# Swapping side chains on a minibinder for an Ignavibacteria DUF4912 protein

The target is a DUF4912 domain-containing protein from Ignavibacteria, possibly just one domain of it: MPLKKPNEIPKIPKTRRKSISALKKAIPLKKKTEIEFEVRFFFKYDGALRKQFYVIFINTIKEFSYLNYEVAVEVARNKDVIDISLQGLNMKHSYLVEPRSAYKELLFEDLYGEYTINLIKQDGSINTAILNFNIFKKEMALVAEKIPPKKNNSRFCTFIIEKDYFTFQKSETKK

We start from this 64-residue, three-helix minibinder: SPAEEFGRTLEKHIEIIVSLGFKKQPDKMLDKLEKAYKRLAKSEEMKKAVEKVIEKWREIFAQQ

The site on the target combines a helix carrying L23 and A26, strand residues including F37, Y69 and L86 to L89, and loop residues such as I27, F64, Y66, L67 and Q122. All structures and binding outcomes here come from computation, not experiment. We compare each candidate with the baseline, the best design so far.

## H13L and Q64W

We begin with H13L in helix 1 and Q64W at the binder's C-terminus, and the candidate ranks far lower. H13 lies against target F64, L67 and Y69 and hydrogen-bonds to Y69. Leucine cannot make that bond and keeps only F64. The tryptophan adds target A26 to L23, but the pose shifts, and binder F6 and T9 leave target Y66. Losing the histidine is a plausible cause, though the swaps are not separated.

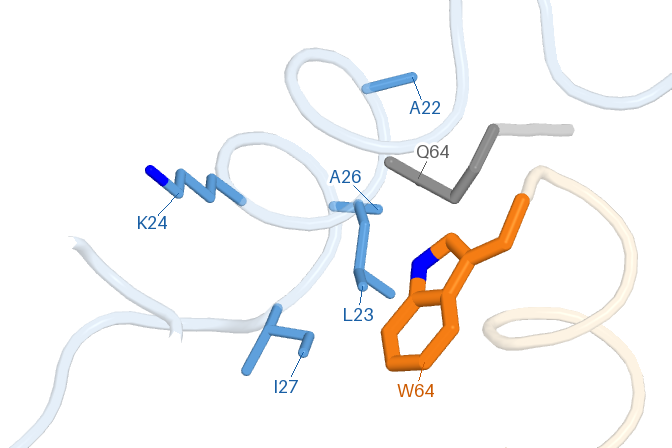
Q64W near target A22, L23, A26 and I27, with the old side chain gray, the new one orange and the target's residues blue. In every panel, a dashed line is a polar contact in that particular model; the text goes by what most predictions agree on, which may be fewer bonds.

## V18L

With V18L, in helix 1, the rank is essentially unchanged. Valine touches target I27, and the longer leucine also reaches L23. The extra hydrophobic contact brings no evident benefit, so we keep valine.

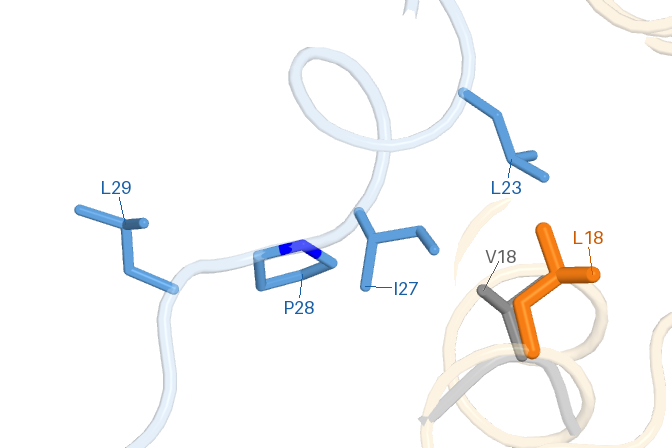
V18L beside target L23, I27, P28 and L29.

## F22N and K23M

Swapping F22N and K23M, in the loop after helix 1, makes the modelled interaction much weaker. The F22 ring rests on target F37 and the stretch from L86 to L89. Small, polar asparagine gives all that up, making only a backbone hydrogen bond to target Q122. K23 merely grazes Q122 and methionine finds no stable partner, so the missing ring is the likelier explanation.

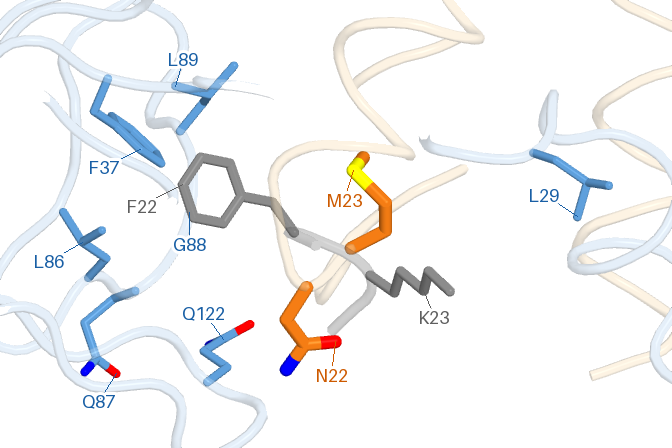
F22N and K23M with target F37, L86 to L89 and Q122.

## A36K and Q64F

A36K in helix 2, with Q64F at the terminus, ranks lower. Lysine keeps alanine's contacts with target L67 and M91, phenylalanine adds target A22 to L23, and binder K32 and L33 settle against M91. A charge beside hydrophobic residues may be costly, but the contacts alone do not explain the decline.

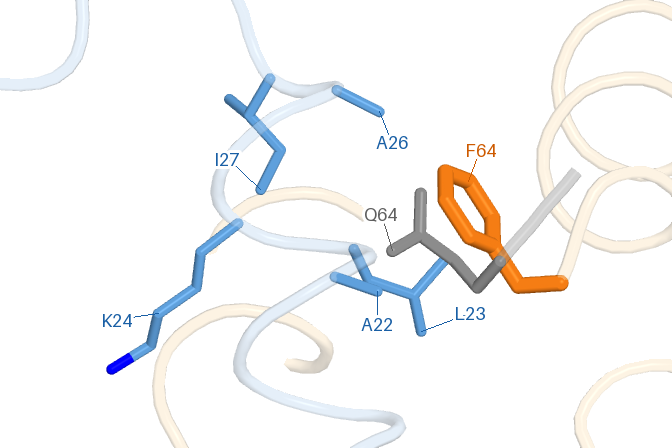
Q64F near target A22, L23, A26 and I27.

## L20V

L20V, late in helix 1, is much less likely to bind, by the model. Leucine touches target E36 and F37, whereas valine touches F37, G88 and L89. Meanwhile binder F22 loses target L86, Q87 and G88, and a new hydrogen bond from binder S19 to E36 does not compensate. Leucine's shape probably helps seat the neighbouring ring.

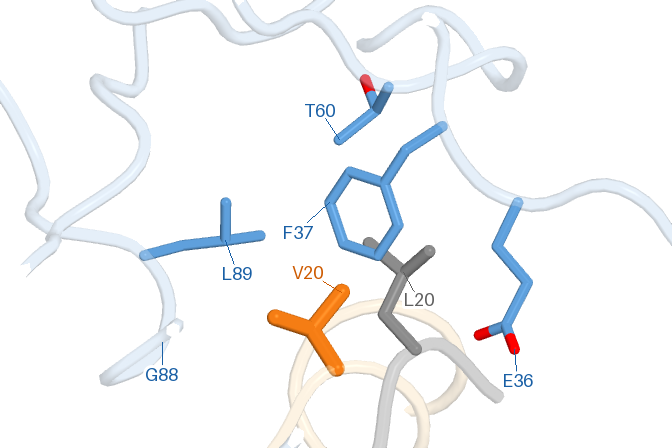
L20V among target E36, F37, T60, G88 and L89.

## L20R and G21M

Combine L20R with G21M, in the adjoining loop, and the candidate ranks far lower. No reliable pose emerges, so we cannot read new contacts. Arginine brings charge to a position that lies against target F37, while methionine replaces a flexible glycine that only brushes target Q122. Either could be disruptive.

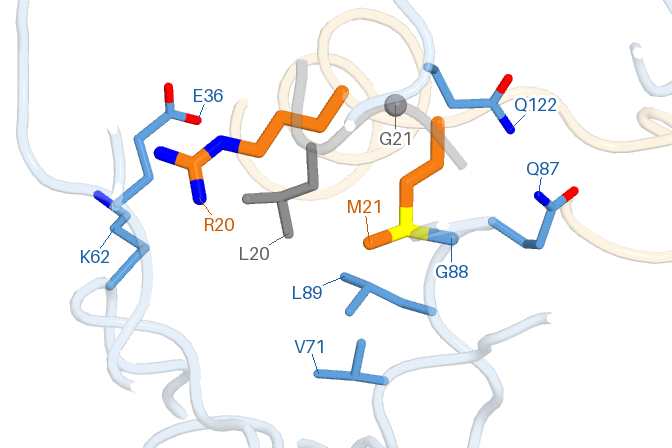
L20R and G21M with target E36, K62, Q87 to L89 and Q122.

## E15L and F22Y

The modelled interaction weakens sharply with E15L in helix 1 and F22Y in the loop. E15 rests on target P28, while leucine only skims that region. Tyrosine leaves the target's F37 and L86 to L89 patch for L23, with a backbone hydrogen bond to Q122. Its hydroxyl may fit the original patch poorly, although E15L could contribute.

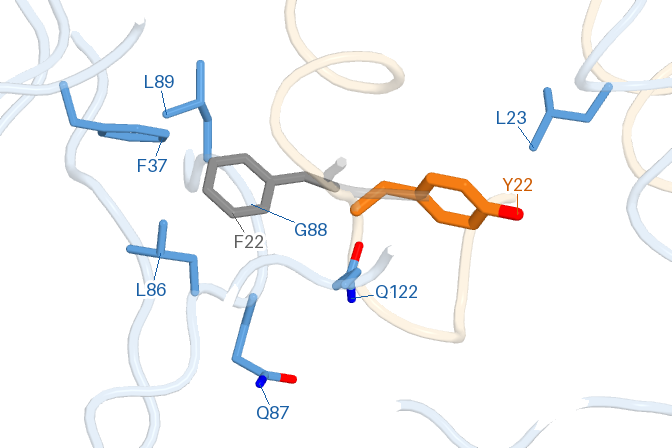
F22Y with target L23, F37, L86 to L89 and Q122.

## Y37R and F61Y

Next come Y37R in helix 2 and F61Y in helix 3, which together rank lower. Y37 lies against target Y66 and L67, but arginine holds no lasting contact, and neither does either ring at 61. The pose shifts, and binder L40 also loses Y66. This suggests that the target loop prefers a ring at binder position 37.

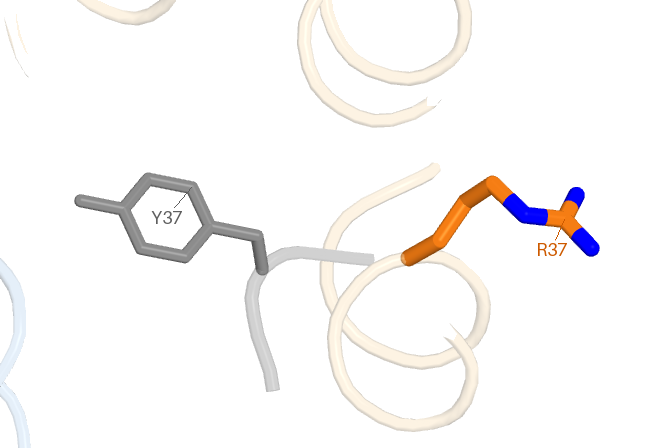
Y37R, with the old binder laid onto the new pose and no target residue close enough to draw.

## L20R and F22Y

Pairing L20R with F22Y leaves the design far less likely to bind, by the model. Both positions, at the end of helix 1 and just beyond, normally touch target F37, and now there is no dependable pose. Making both more polar may undermine that shared hydrophobic contact.

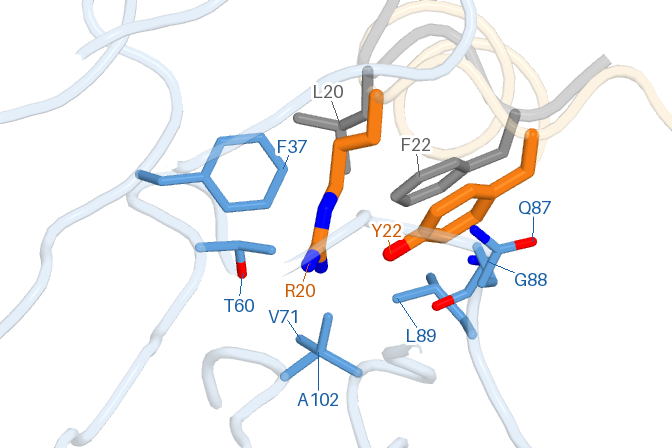
F22Y and L20R laid onto the earlier design's pose, near target F37, T60 and Q87 to L89.

## G21T and F61W

For G21T in the loop and F61W in helix 3, the rank is far lower. Threonine meets target G88, where glycine only brushed Q122, and position 61 still has no regular target partner. Binder F22 loses target L86 and Q87, and binder I17 trades target L89 for Y69. The branched side chain may crowd the loop, but tryptophan could also disturb the binder's own packing.

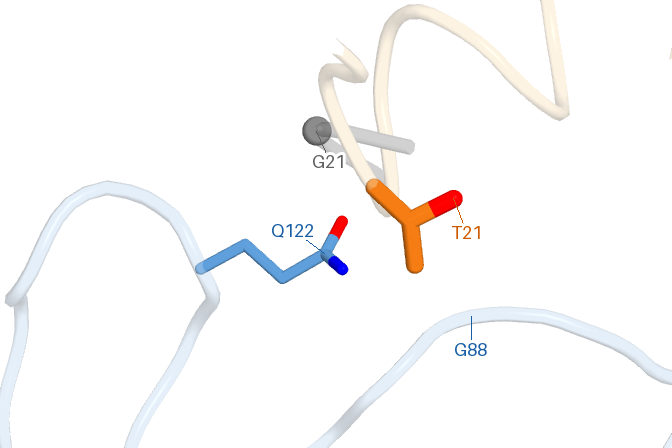
G21T beside target G88 and Q122.

## K24A

On its own, K24A in the binder's loop weakens the modelled interaction. Lysine lies against target Q122, a contact the short alanine loses. The pose shifts: binder G21 gains a backbone hydrogen bond with target L89, but helix 1 loses contacts with target Y66 and F64. The long side chain may help hold the binder's orientation.

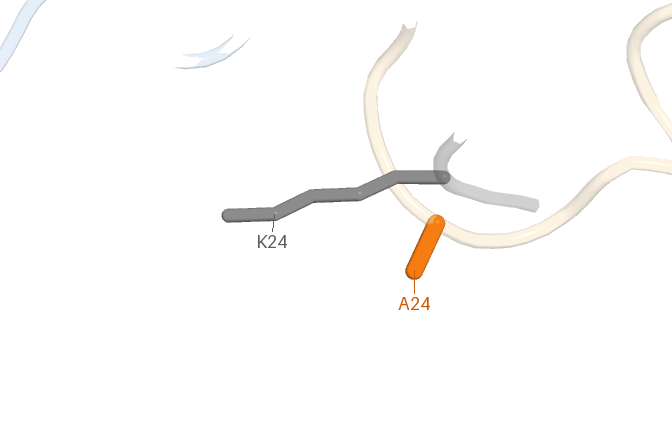
K24A, with the old binder laid onto the new pose and no target residue near enough to show.

## L20R and K32R

L20R with K32R, in helix 2, ranks far lower. K32 hardly reaches target M91 and arginine preserves its charge, yet no trustworthy pose appears. Three pairings containing L20R now share this result, which points toward arginine beside target F37, although we never see that swap alone.

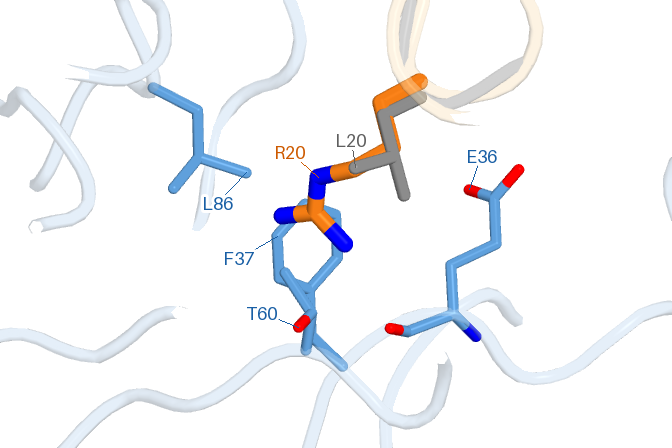
L20R laid onto the earlier design's pose, near target E36, F37, T60 and L86.

## K23N

The loop swap K23N ranks higher and becomes the baseline. Lysine grazes target Q122, and asparagine just grazes target L23, so contacts do not account for the gain. Asparagine often suits turns and might steady the loop carrying binder F22 and K24.

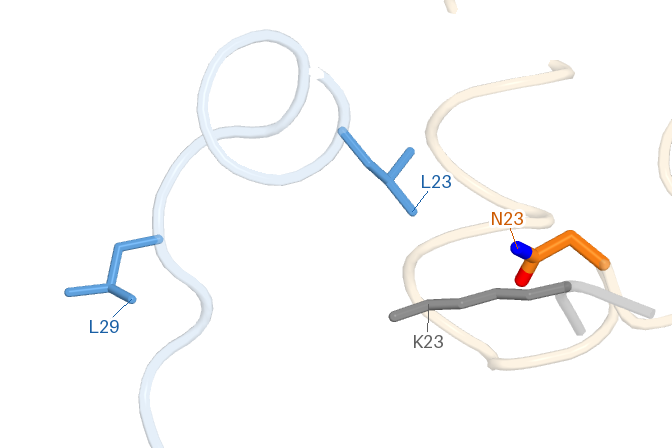
K23N near target L23 and L29.

## S19Y and K24D

Adding S19Y in helix 1 and K24D in the loop makes binding less likely, by the model. Serine's backbone hydrogen-bonds to target K30, whereas tyrosine lies against K30 and E36 and hydrogen-bonds to E36. Aspartate, like alanine before it, loses lysine's contact with target Q122. That loss may outweigh anything tyrosine offers, and we keep neither swap.

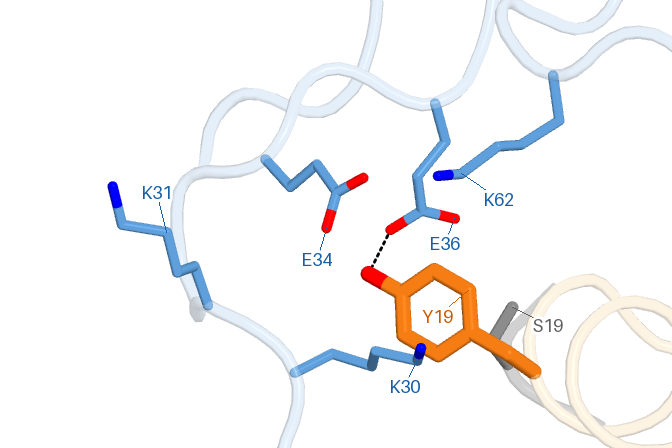
S19Y with target K30, K31, E34, E36 and K62.

## H13W and E15Q

With H13W and E15Q, both in helix 1, the candidate ranks far lower. In the baseline, H13 fits against target F64, L67 and Y69, and E15 touches target I27. The candidate has no convincing pose. Tryptophan may be too bulky here, and with the leucine result this suggests a specific fit for histidine, though both tests include another swap.

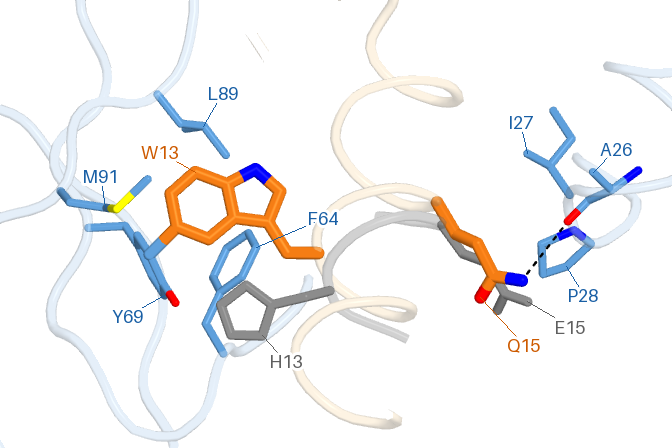
H13W and E15Q with target I27, P28, F64, Y69 and L89.

## E5R and T9V

E5R and T9V, early in helix 1, strengthen the modelled interaction, and both join K23N in the baseline. Position 5 makes no consistent target contact with either charge. Valine keeps threonine's contact with target Y66, replacing a hydroxyl with a methyl, while binder E15 loses target I27. A less polar surface may suit the Y66 ring, but we cannot divide the credit.

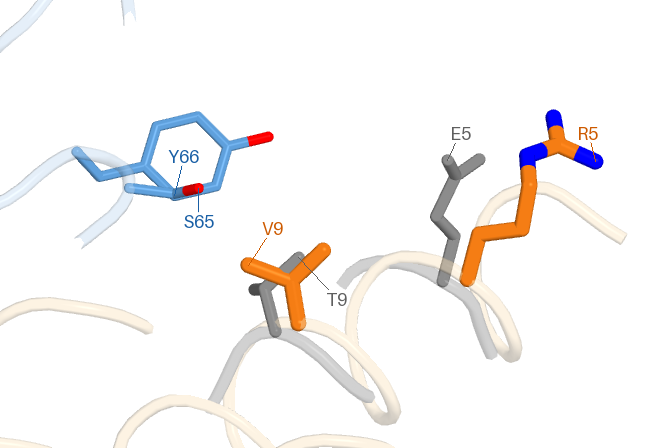
T9V and E5R near target S65 and Y66.

## Y37F and R39P

Y37F and R39P, both in helix 2, rank higher, and we carry both forward. Phenylalanine keeps tyrosine's contacts with target Y66 and L67, so the hydroxyl looks dispensable. Proline gives up arginine's hydrogen bond to target Y95. Elsewhere, binder H13 gains a hydrogen bond to the backbone of target S65, and binder K32 and L33 meet target M91. Proline usually bends or breaks a helix and might adjust this one's fit, but neither swap is tested alone.

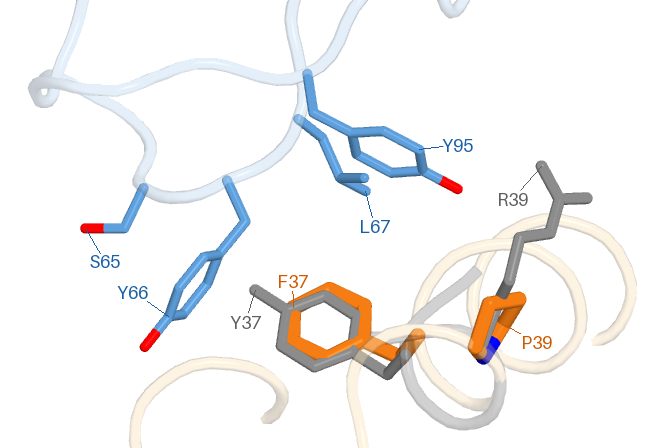
Y37F and R39P with target S65, Y66, L67 and Y95.

## The resulting design

The best design carries E5R, T9V, K23N, Y37F and R39P. It ranks far higher than the start, and its predicted interface is confident: SPAERFGRVLEKHIEIIVSLGFNKQPDKMLDKLEKAFKPLAKSEEMKKAVEKVIEKWREIFAQQ

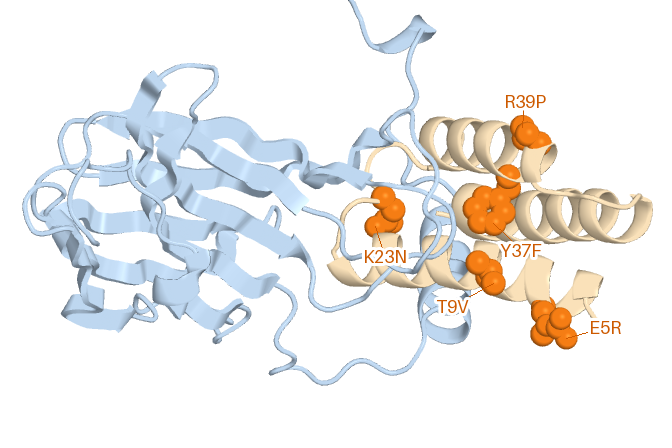
The final complex, with the target pale blue, the binder pale orange and the side chains that differ from the start as orange spheres.

## What the target wants

The predictions favor leucine at binder position 20 and phenylalanine at 22, together covering target F37 and the L86 to L89 strand. Around them, they favor glycine at 21, asparagine at 23 and a lysine at 24 that reaches target Q122.

Histidine at binder position 13 supplies both packing and hydrogen bonds in the target's F64 to Y69 region. Hydrophobic binder residues F6, V9, F37 and L40 gather around target Y66, while small A36 meets target L67 and M91. Binder V18 and helix 3 cover target L23, A26 and I27, and leucine serves about equally at 18.

The predictions argue against valine at binder position 20 and alanine at 24. With evidence only from paired swaps, they also discourage arginine at 20 or 37, lysine at 36, polar replacements at 22, leucine or tryptophan at 13, and aromatic bulk at 64. Above all, they favor preserving the fit of L20, F22 and H13 over adding contacts elsewhere.